# Recognition of Mini-ribonuclease 3 by an antibody Fv

The target is Mini-ribonuclease 3 from Clostridia, a compact member of the RNase III family. The binder is an antibody Fv made of VH and VL domains.

Target sequence: MINVILENLGIDKLPPEQYSPLTLAYLGDCIYELYVRSYLVKDGNENVNKLHKSATTYVCCKGQAEFFRKVESLLSEKEMSVFKRGRNTKSHVPKNSEMSDYRVATGVEALFGFLYLSGEEERICELLKHIFD

Starting design: VH: QVQLVETGGGLVQPGGSLRLSCEASEILSDNYFLTWVRQAPGKGLEWVSLIDDFGDTELSDSLKGRFTVSRDNSKNTMNLEMNSLRAGDTAVYYCARALGGEYDGMDVWGQGTTVTVSS VL: AIQLTQSPSSLSASVGDRVTITCQATHDIGSYLNWYQQKPGKAPKLLIYDASNLHTGVPSRFSGSGFGTTFTFTISSLQPEDIATYFCHQPFIGPQIFGPGTKVEIK

Predicted starting complex, target first:
């Protein structure tokens, strides 16, 4: 699916690593959420308000920071570099979030934006399955 | 208002070593991205290194293996260890800070410390 | 690695003149470009960050624009205190790089 979107839109202007960390995080936010939402509906119908509340617990900054701690040792040197670029970008921290959780979440999202633009569908799933460990 | 003060400059012979320190006037917090920038006499600015608030470092390619940057948040300091010094390392060394992000501008600068490498 | 060039390398203008300096990057750096002013014997001072944002306390006669590979720095009405060297800076890709500088003088 990812490769079809990239080909259909003709996304090839920049190498993935040359996108800004915030642009990568912009894309990765959607990838992370898509996986979470897909998991929540895999067993059939559910009340949409309950789905939204459940999704929020995983996709919020704290949830993404918890995910990072599970996969940190699994990241390649390149993947870790992309994560750090996202973590180290300027952040406008939401009032109800810890600064470190917000920055780590931005790093996670940058990583998945990078993997998305790189067409790494199998790697995305390899990592994101750990959200639910 | 935060202030940065560099110390440790001086005259050193080629092949020698020197340690620079940068002291901050307030406690170094998570979001302090600390940078060394140098300027040879009559020349432009050259980025030397950065250390982020997690302790991860970046160095200019030409200085890898000779220079090391570290920080000690309990002492409000960043340090630059310089080894195998050459005449080309003669410069004023500035400490600078970017707040909130590594890729933003350096909004606070020290007044610099001079390193002279001469036989 | 990313390289930055600046043009002109130096210029001389009258008080009240509009001054324009260009910075070129060899690679697309988005908006990740900063501008600094340095007066002789002094540390650099941040003027513009993120290509176009004026740093706190910087006079409004200074402005910046650009995106990608070409960036422009403008002083709308040159003042005597603006005699300095101006540097562009990219912090974004690979080692951070400063441009070579543009020296601005008053005629």
């Amino acid at each position: 699916m990812i490769n079809v979107i990239l080909e259909n839109l003709g996304i090839d202007k920049l190498p993935p690593e040359q996108y800004s960390p915030l642009t990568l995080a912009y894309l990765g936010d959607c990838i992370y959420e898509l996986y979470v939402r897909s998991y929540l509906v895999k067993d059939g119908n559910e009340n949409v308000n309950k789905l939204h509340k459940s999704a929020t617990t995983y996709v919020c900054c704290k949830g993404q920071a918890e995910f990072f701690r599970k996969v940190e040792s699994l990241l390649s040197e390149k993947e870790m570099s992309v994560f750090k670029r996202g973590r180290n970008t300027k952040s406008h921290v939401p009032k109800n979030s810890e600064m470190s959780d917000y920055r780590v979440a931005t790093g996670v999202e940058a990583l998945f934006g990078f993997l998305y633009l790189s067409g790494e569908e199998e790697r995305i799933c390899e990592l994101l399955k750990h959200i639910f460990d | 208002q935060v202030q940065l003060v560099e110390t440790g400059g001086g005259l050193v012979q080629p092949g020698g070593s020197l340690r620079l320190s940068c002291e901050a006037s307030e406690i170094l917090s998570d979001n302090y991205f600390l940078t060394w920038v140098r300027q040879a006499p009559g020349k432009g600015l050259e980025w030397v290194s950065l250390i982020d608030d997690f302790g991860d470092t970046e160095l200019s390619d030409s200085l890898k293996g000779r220079f090391t940057v570290s920080r000690d948040n309990s002492k409000n300091t960043m340090n630059l260890e310089m080894n195998s010094l050459r005449a080309g390392d003669t410069a004023v060394y500035y400490c600078a800070r970017a707040l909130g992000g590594e890729y933003d501008g350096m909004d606070v600068w020290g007044q610099g410390t001079t390193v002279t490498v001469s036989s | 690695a990313i390289q930055l060039t600046q043009s002109p390398s130096s210029l001389s203008a009258s008080v009240g003149d509009r001054v324009t300096i260009t910075c070129q990057a060899t690679h697309d750096i988005g908006s990740y470009l900063n501008w600094y002013q340095q007066k002789p014997g002094k540390a650099p001072k941040l003027l513009i960050y993120d290509a176009s944002n004026l740093h706190t306390g910087v006079p409004s006669r200074f402005s910046g624009s650009g995106f990608g590979t070409t960036f422009t720095f403008t002083i709308s009405s040159l003042q005597p205190e603006d005699i300095a060297t101006y540097f562009c800076h990219q912090p974004f890709i690979g080692p951070q790089i400063f441009g070579p500088g543009t020296k601005v003088e008053i005629k």

The site spans two neighboring patches, one around Ser20 and Pro21, the other running from Lys84 through a helix into a loop, with Arg103 nearby. At the start, VH covers most of the second patch, while VL lies mainly on the first.

Binder residues are labelled VH or VL, and unlabelled residues belong to the target. Numbering is sequential along each chain and follows no antibody scheme. All structures and binding effects come from a computer model rather than from measurement.

## 1. VH Phe54 to Tyr and VL Gly30 to Ser

VH Phe54, in CDR-H2, packs against Arg87 and Arg103, while VL Gly30, in CDR-L1, has no lasting target contact. The predicted outcome is a gain of affinity, and this mutant becomes the best design so far.

VH Tyr54 rests on Arg87 but no longer on Arg103, VL Ser30 grazes Ser20, and VH Asp52 stops packing against Asn88. Tyrosine keeps a ring suited to an arginine neighbor and adds a hydroxyl that may suit this polar surface, but either edit could be responsible.

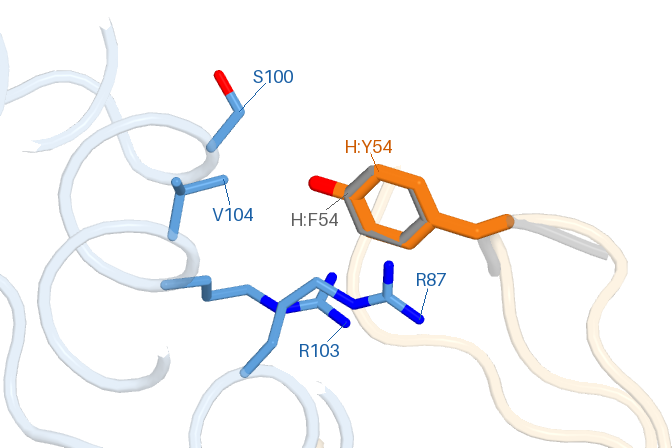
VH Phe54 to Tyr beside Arg87, Ser100 and Arg103, with the old side chain gray, the new one orange and target residues blue. Dashes in these pictures mark polar contacts in a single prediction; the text counts only contacts that most of the models share.

## 2. VH Phe33 to Leu and VH Asp53 to Leu

VH Phe33, in CDR-H1, lies against Asn88, and VH Asp53, in CDR-H2, forms a salt bridge with Arg103. Our model suggests that these edits severely hinder recognition of the target, and they are dropped.

No reliable pose emerges. Leucine offers neither a flat aromatic face nor a charge to pair with arginine, and either loss could matter.

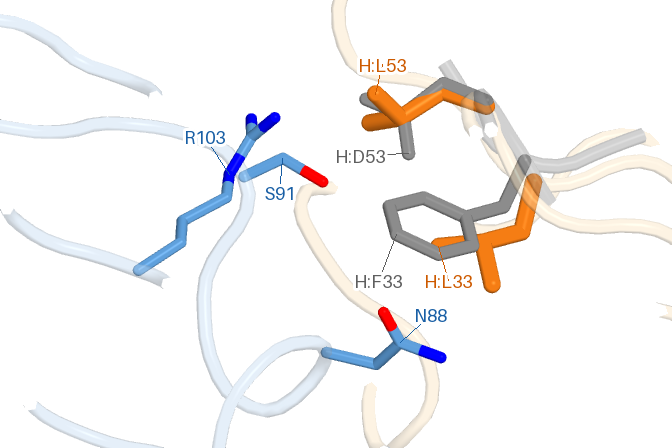
VH Phe33 to Leu and VH Asp53 to Leu, with Asn88, Ser91 and Arg103.

## 3. VH Gly100 to Met and VL Phe92 to Tyr

VH Gly100, in CDR-H3, only brushes Lys90, while VL Phe92, in CDR-L3, covers Ser20 and Pro21. This mutant's predicted grip on the target is far looser than before, so neither edit is kept.

VH Met100 reaches Asn88 and Arg103, and VL Tyr92 adds Thr89 to its contacts. However, the pose shifts: VH Glu102 loses its hydrogen bonds to Asn88, and VL Tyr32 leaves Pro21. The added bulk probably buys new packing at the expense of established contacts.

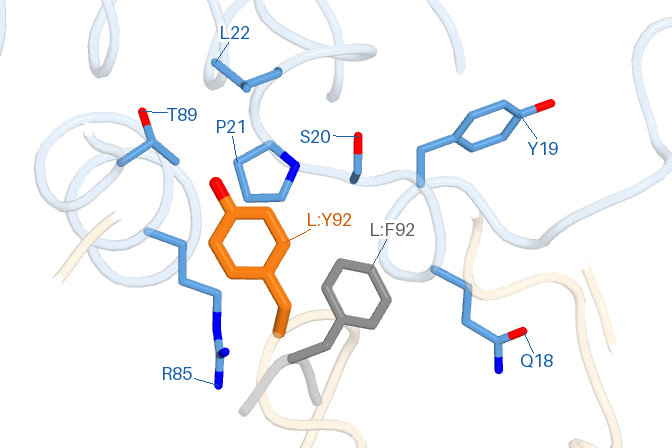
VL Phe92 to Tyr, with Ser20, Pro21, Arg85 and Thr89.

## 4. VH Asp56 to Val and VH Tyr103 to Arg

VH Asp56, in CDR-H2, forms salt bridges with Lys84 and Arg87. VH Tyr103, in CDR-H3, packs against Arg85, Asn88 and Thr89. With these edits applied, binding is expected to be greatly reduced, and both are discarded.

The model cannot place the mutant with confidence. Removing an acid and adding a base both plausibly work against so positive a surface.

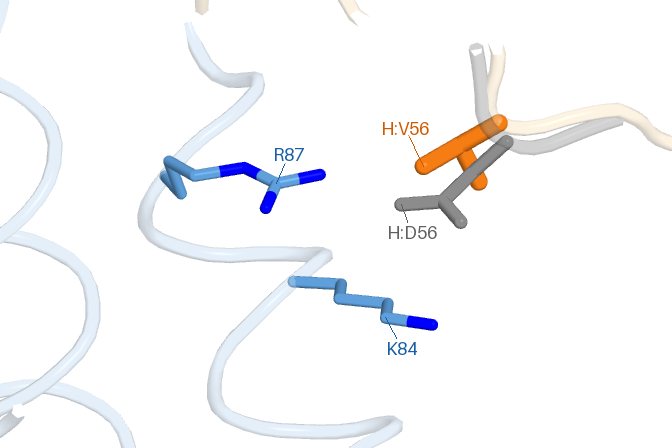
VH Asp56 to Val, with Lys84 and Arg87.

## 5. VH Tyr54 to Gln and VH Gly101 to Thr

VH Tyr54 rests on Arg87, and VH Gly101, in CDR-H3, lightly touches Asn88 and Lys90. The predicted outcome is a loss of affinity, and the best design so far stands.

VH Gln54 still meets Arg87, and VH Thr101 presses on Thr89 and Lys90, but VH Glu102 loses a hydrogen bond to Asn88. The branched threonine may displace its neighbor, and glutamine may be a poorer partner for arginine than a ring is.

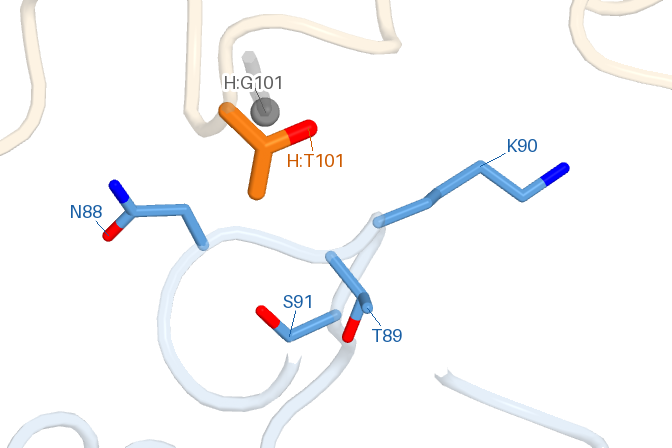
VH Gly101 to Thr, with Asn88, Thr89 and Lys90.

## 6. VH Gly101 to Asp

This edit stands alone, at the glycine that skims Asn88 and Lys90. Our model suggests that it strongly hinders recognition, and it is rejected.

No dependable pose is found, although an acid near Lys90 might seem attractive. Together with the threonine mutant, this suggests that the loop needs glycine's small size or backbone freedom here.

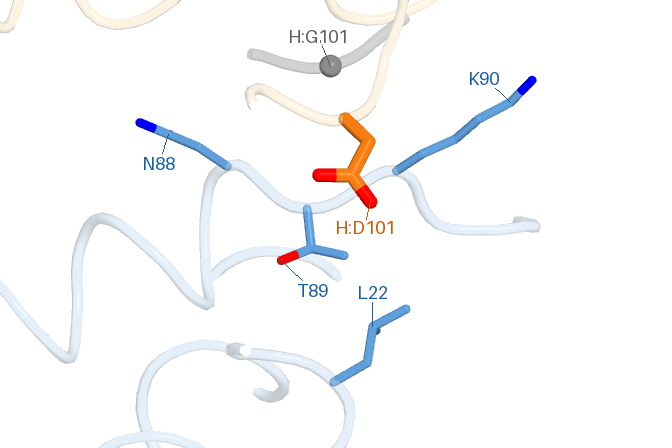
VH Gly101 to Asp, with Asn88, Thr89 and Lys90.

## 7. VH Tyr54 to Met and VL Ser30 to Leu

VH Tyr54 lies against Arg87, and VL Ser30 just reaches Ser20. The mutant's computed grip is much looser than before, and the edits are set aside.

Its placement on the target is uncertain. As with glutamine, the loss of the ring at VH position 54 may be costly, but a bulky leucine near Ser20 could also be at fault.

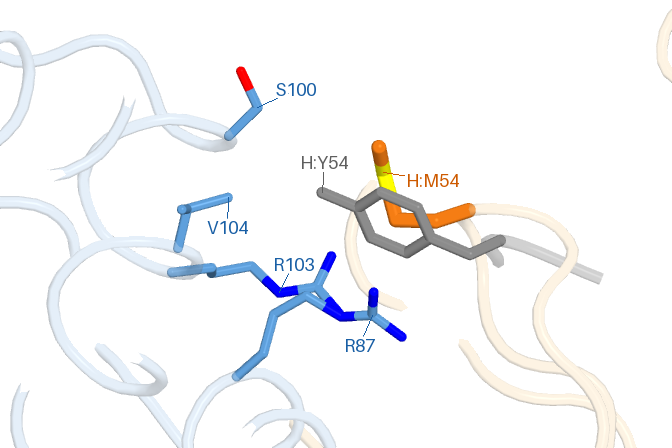
VH Tyr54 to Met, with Arg87, Ser100 and Arg103.

## 8. VH Asp30 to Asn and VH Ala98 to Asn

Neither VH Asp30, in CDR-H1, nor VH Ala98, in CDR-H3, contacts the target consistently. With these edits applied, binding is predicted to be enhanced, and the mutant becomes the best design so far.

VH Asn30 brushes His92, and VH Asn98 stays off the target. The larger changes lie elsewhere: VH Phe33 now packs on Ser91, and VH Asp53 hydrogen-bonds to His92, including its backbone, while VH Asn31 gives up a hydrogen bond to Arg103. One or both edits may help the binder settle against the target's loop.

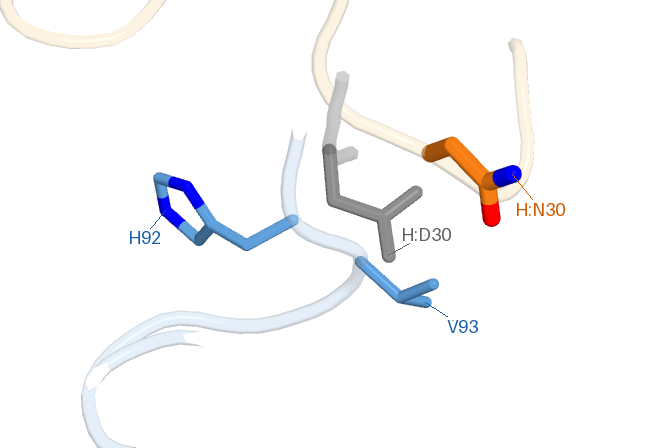
VH Asp30 to Asn, with His92 and Val93.

## 9. VL Gly94 to Ser

VL Gly94, in CDR-L3, has no persistent contact with the target. The predicted outcome is a gain of affinity, and the edit joins the best design so far.

The serine makes no steady contact either. VH Tyr54 loses a hydrogen bond to Ser100, VH Tyr103 its packing on Arg85, and VL Phe92 its packing on Pro21. The contacts therefore do not explain the gain, though serine might restrain the loop.

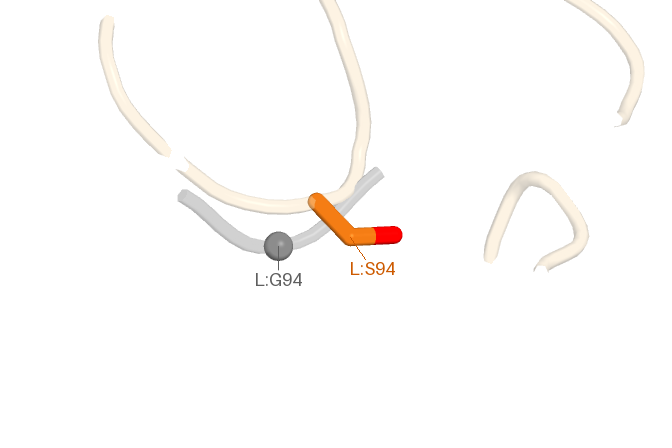
VL Gly94 to Ser, with no target residue close enough to be drawn.

## 10. VH Asp53 to Gln and VL Ile93 to Leu

VH Asp53 packs on His92, hydrogen-bonds to its backbone and pairs with Arg103. VL Ile93, in CDR-L3, grazes Glu17 and Arg85. Our model suggests that these edits hinder recognition, and they are not carried forward.

VH Gln53 merely brushes Arg103, and VL Leu93 brushes Arg85. VH Phe33 trades Ser91 for Arg103, VH Tyr54 leaves His92, and VH Tyr103 regains its packing on Arg85. The likelier cause is the neutral, longer glutamine, which preserves neither the salt bridge nor the hold on His92.

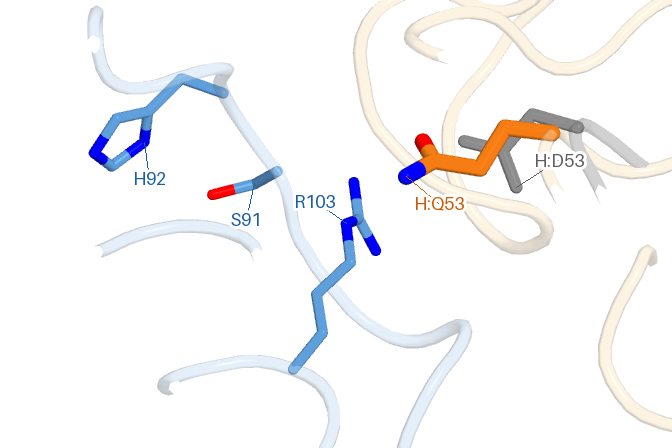
VH Asp53 to Gln, with Ser91, His92 and Arg103.

## 11. VH Asp56 to Arg

VH Asp56 pairs with both Lys84 and Arg87. The mutant's modelled grip is far looser than before, and the aspartate stays.

No convincing pose remains. The edit probably turns attraction into repulsion, and the earlier valine mutant is also consistent with a need for negative charge here.

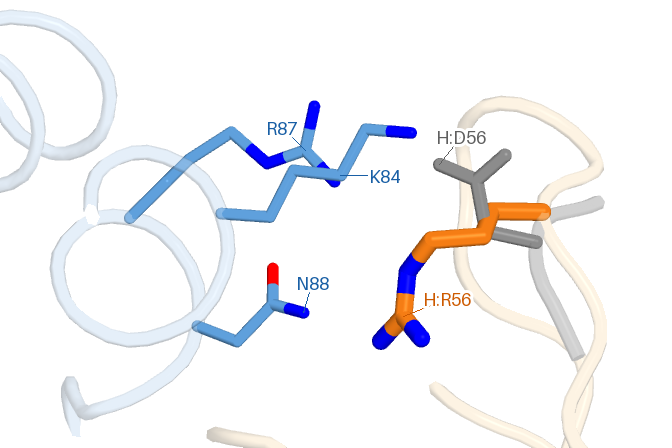
VH Asp56 to Arg, with Lys84, Arg87 and Asn88.

## 12. VL Ile93 to Val

VL Ile93 makes only glancing contact with Glu17 and Arg85. With valine in its place, binding is expected to be maintained, and the best design so far is unchanged.

VL Val93 still skims Arg85, while VH Asp53 loses its packing on His92. This peripheral side chain apparently contributes too little for a methyl group to matter.

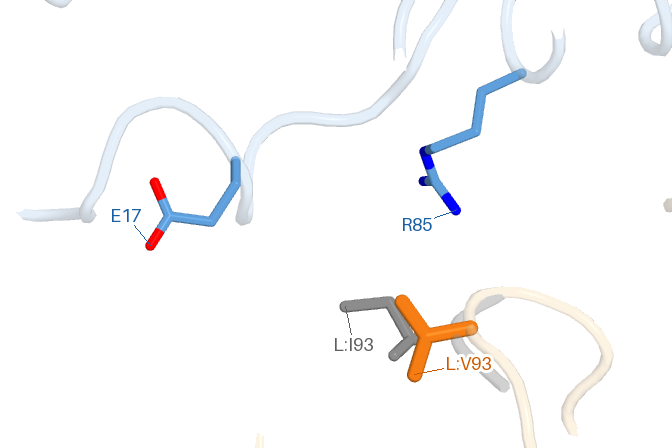
VL Ile93 to Val, with Glu17 and Arg85.

## 13. VH Tyr103 to Met and VL Ile93 to Ala

VH Tyr103 packs against Pro21, Asn88 and Thr89 and hydrogen-bonds to the backbone of Arg85. VL Ile93 grazes Glu17 and Arg85. The predicted outcome is essentially no change in affinity, and the edits are not adopted.

VH Met103 retains only the Pro21 contact, VL Ala93 falls out of reach, and VL Tyr32 slips off Pro21. The contacts do not explain this tolerance, but a sizeable uncharged side chain may suffice at VH position 103.

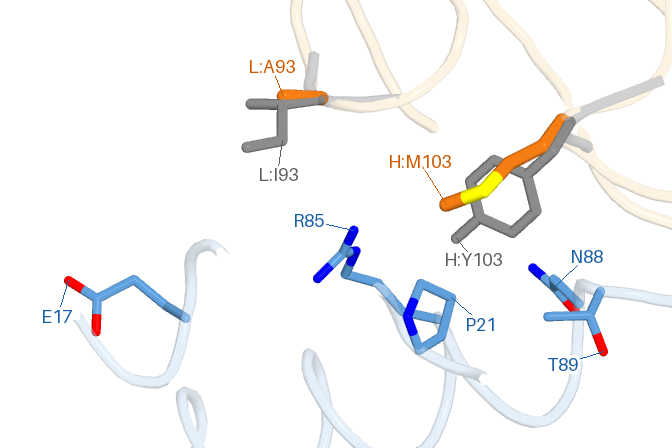
VH Tyr103 to Met and VL Ile93 to Ala, with Glu17, Pro21, Arg85, Asn88 and Thr89.

## 14. VH Phe33 to Thr and VH Gly101 to Val

VH Phe33 lies against Asn88 and Ser91, and VH Gly101 skims the stretch from Asn88 to Ser91. Our model suggests that these edits greatly hinder recognition, and both are dropped.

VH Thr33 makes no lasting contact, while VH Val101 presses on Asn88, Thr89 and Lys90. VH Tyr103 gains a hydrogen bond to Arg85, but VH Asp53 loses its packing and backbone bond with His92, and VH Tyr54 leaves that residue too. Lost aromatic support and added bulk could each unseat the target's loop.

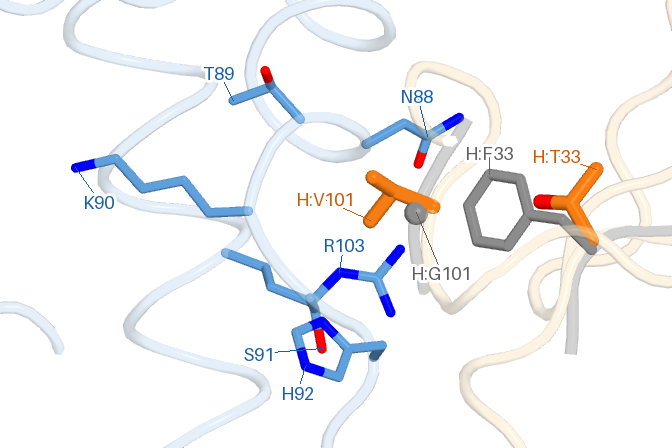
VH Phe33 to Thr and VH Gly101 to Val, with Asn88, Thr89, Lys90, Ser91 and His92.

## 15. VH Asp53 to Tyr and VL Phe92 to Tyr

VH Asp53 engages His92 and Arg103. VL Phe92 packs on Tyr19 and Ser20, and its backbone hydrogen-bonds to Arg85. The mutant's predicted grip is much looser than before, so neither edit is kept.

VL Tyr92 gains hydrogen bonds to the backbone of Gln18 and Tyr19, but VH Tyr53 has no steady contact. VH Phe33 moves from Ser91 to Arg103, VH Tyr54 exchanges His92 for the Ser100 backbone, and VH Tyr103 leaves Pro21. Losing the aspartate probably outweighs the new bonds, although VL Tyr92 also appears in an earlier weakened prediction and may share the blame.

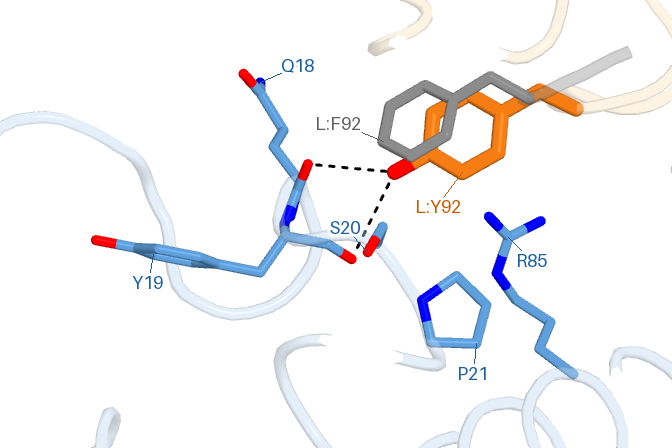
VL Phe92 to Tyr, with Gln18, Tyr19, Ser20 and Arg85.

## The final design and the target's preferences

The best design overall is mutant 9, which carries VH Asp30 to Asn, VH Phe54 to Tyr, VH Ala98 to Asn, VL Gly30 to Ser and VL Gly94 to Ser. Its interface is modelled with confidence, and it is predicted to bind far better than the starting design.

Final design: VH: QVQLVETGGGLVQPGGSLRLSCEASEILSNNYFLTWVRQAPGKGLEWVSLIDDYGDTELSDSLKGRFTVSRDNSKNTMNLEMNSLRAGDTAVYYCARNLGGEYDGMDVWGQGTTVTVSS VL: AIQLTQSPSSLSASVGDRVTITCQATHDISSYLNWYQQKPGKAPKLLIYDASNLHTGVPSRFSGSGFGTTFTFTISSLQPEDIATYFCHQPFISPQIFGPGTKVEIK

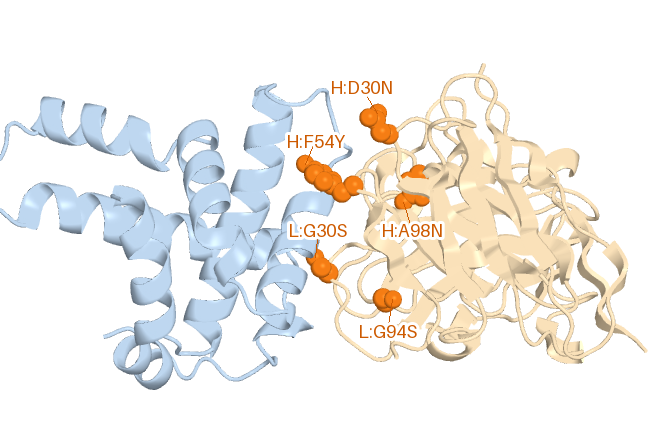
The whole final complex, with the target pale blue, the binder pale orange and side chains that differ from the start as orange spheres.

The predictions favor acids facing the target's basic residues: VH Asp56 against Lys84 and Arg87, and VH Asp53 against Arg103 and His92. VH Asp52, which pairs with Arg87, and VH Glu102 both hydrogen-bond to Asn88, though neither is tested by an edit.

Aromatic rings appear preferred at VH Phe33, against Asn88 and Ser91, and at VH Tyr54, against Arg87 and His92, on the evidence of paired edits only. VL Tyr32 and VL Phe92 cover the patch around Ser20. VH position 103 seems to accept methionine as well as tyrosine, and VL position 93 tolerates smaller side chains.

The modelled gains come from conservative or small polar edits, mostly at positions with little direct contact. The predictions argue against removing or reversing the CDR-H2 charges, and against giving side chains to VH Gly101 and probably VH Gly100, where CDR-H3 runs close to the target's loop.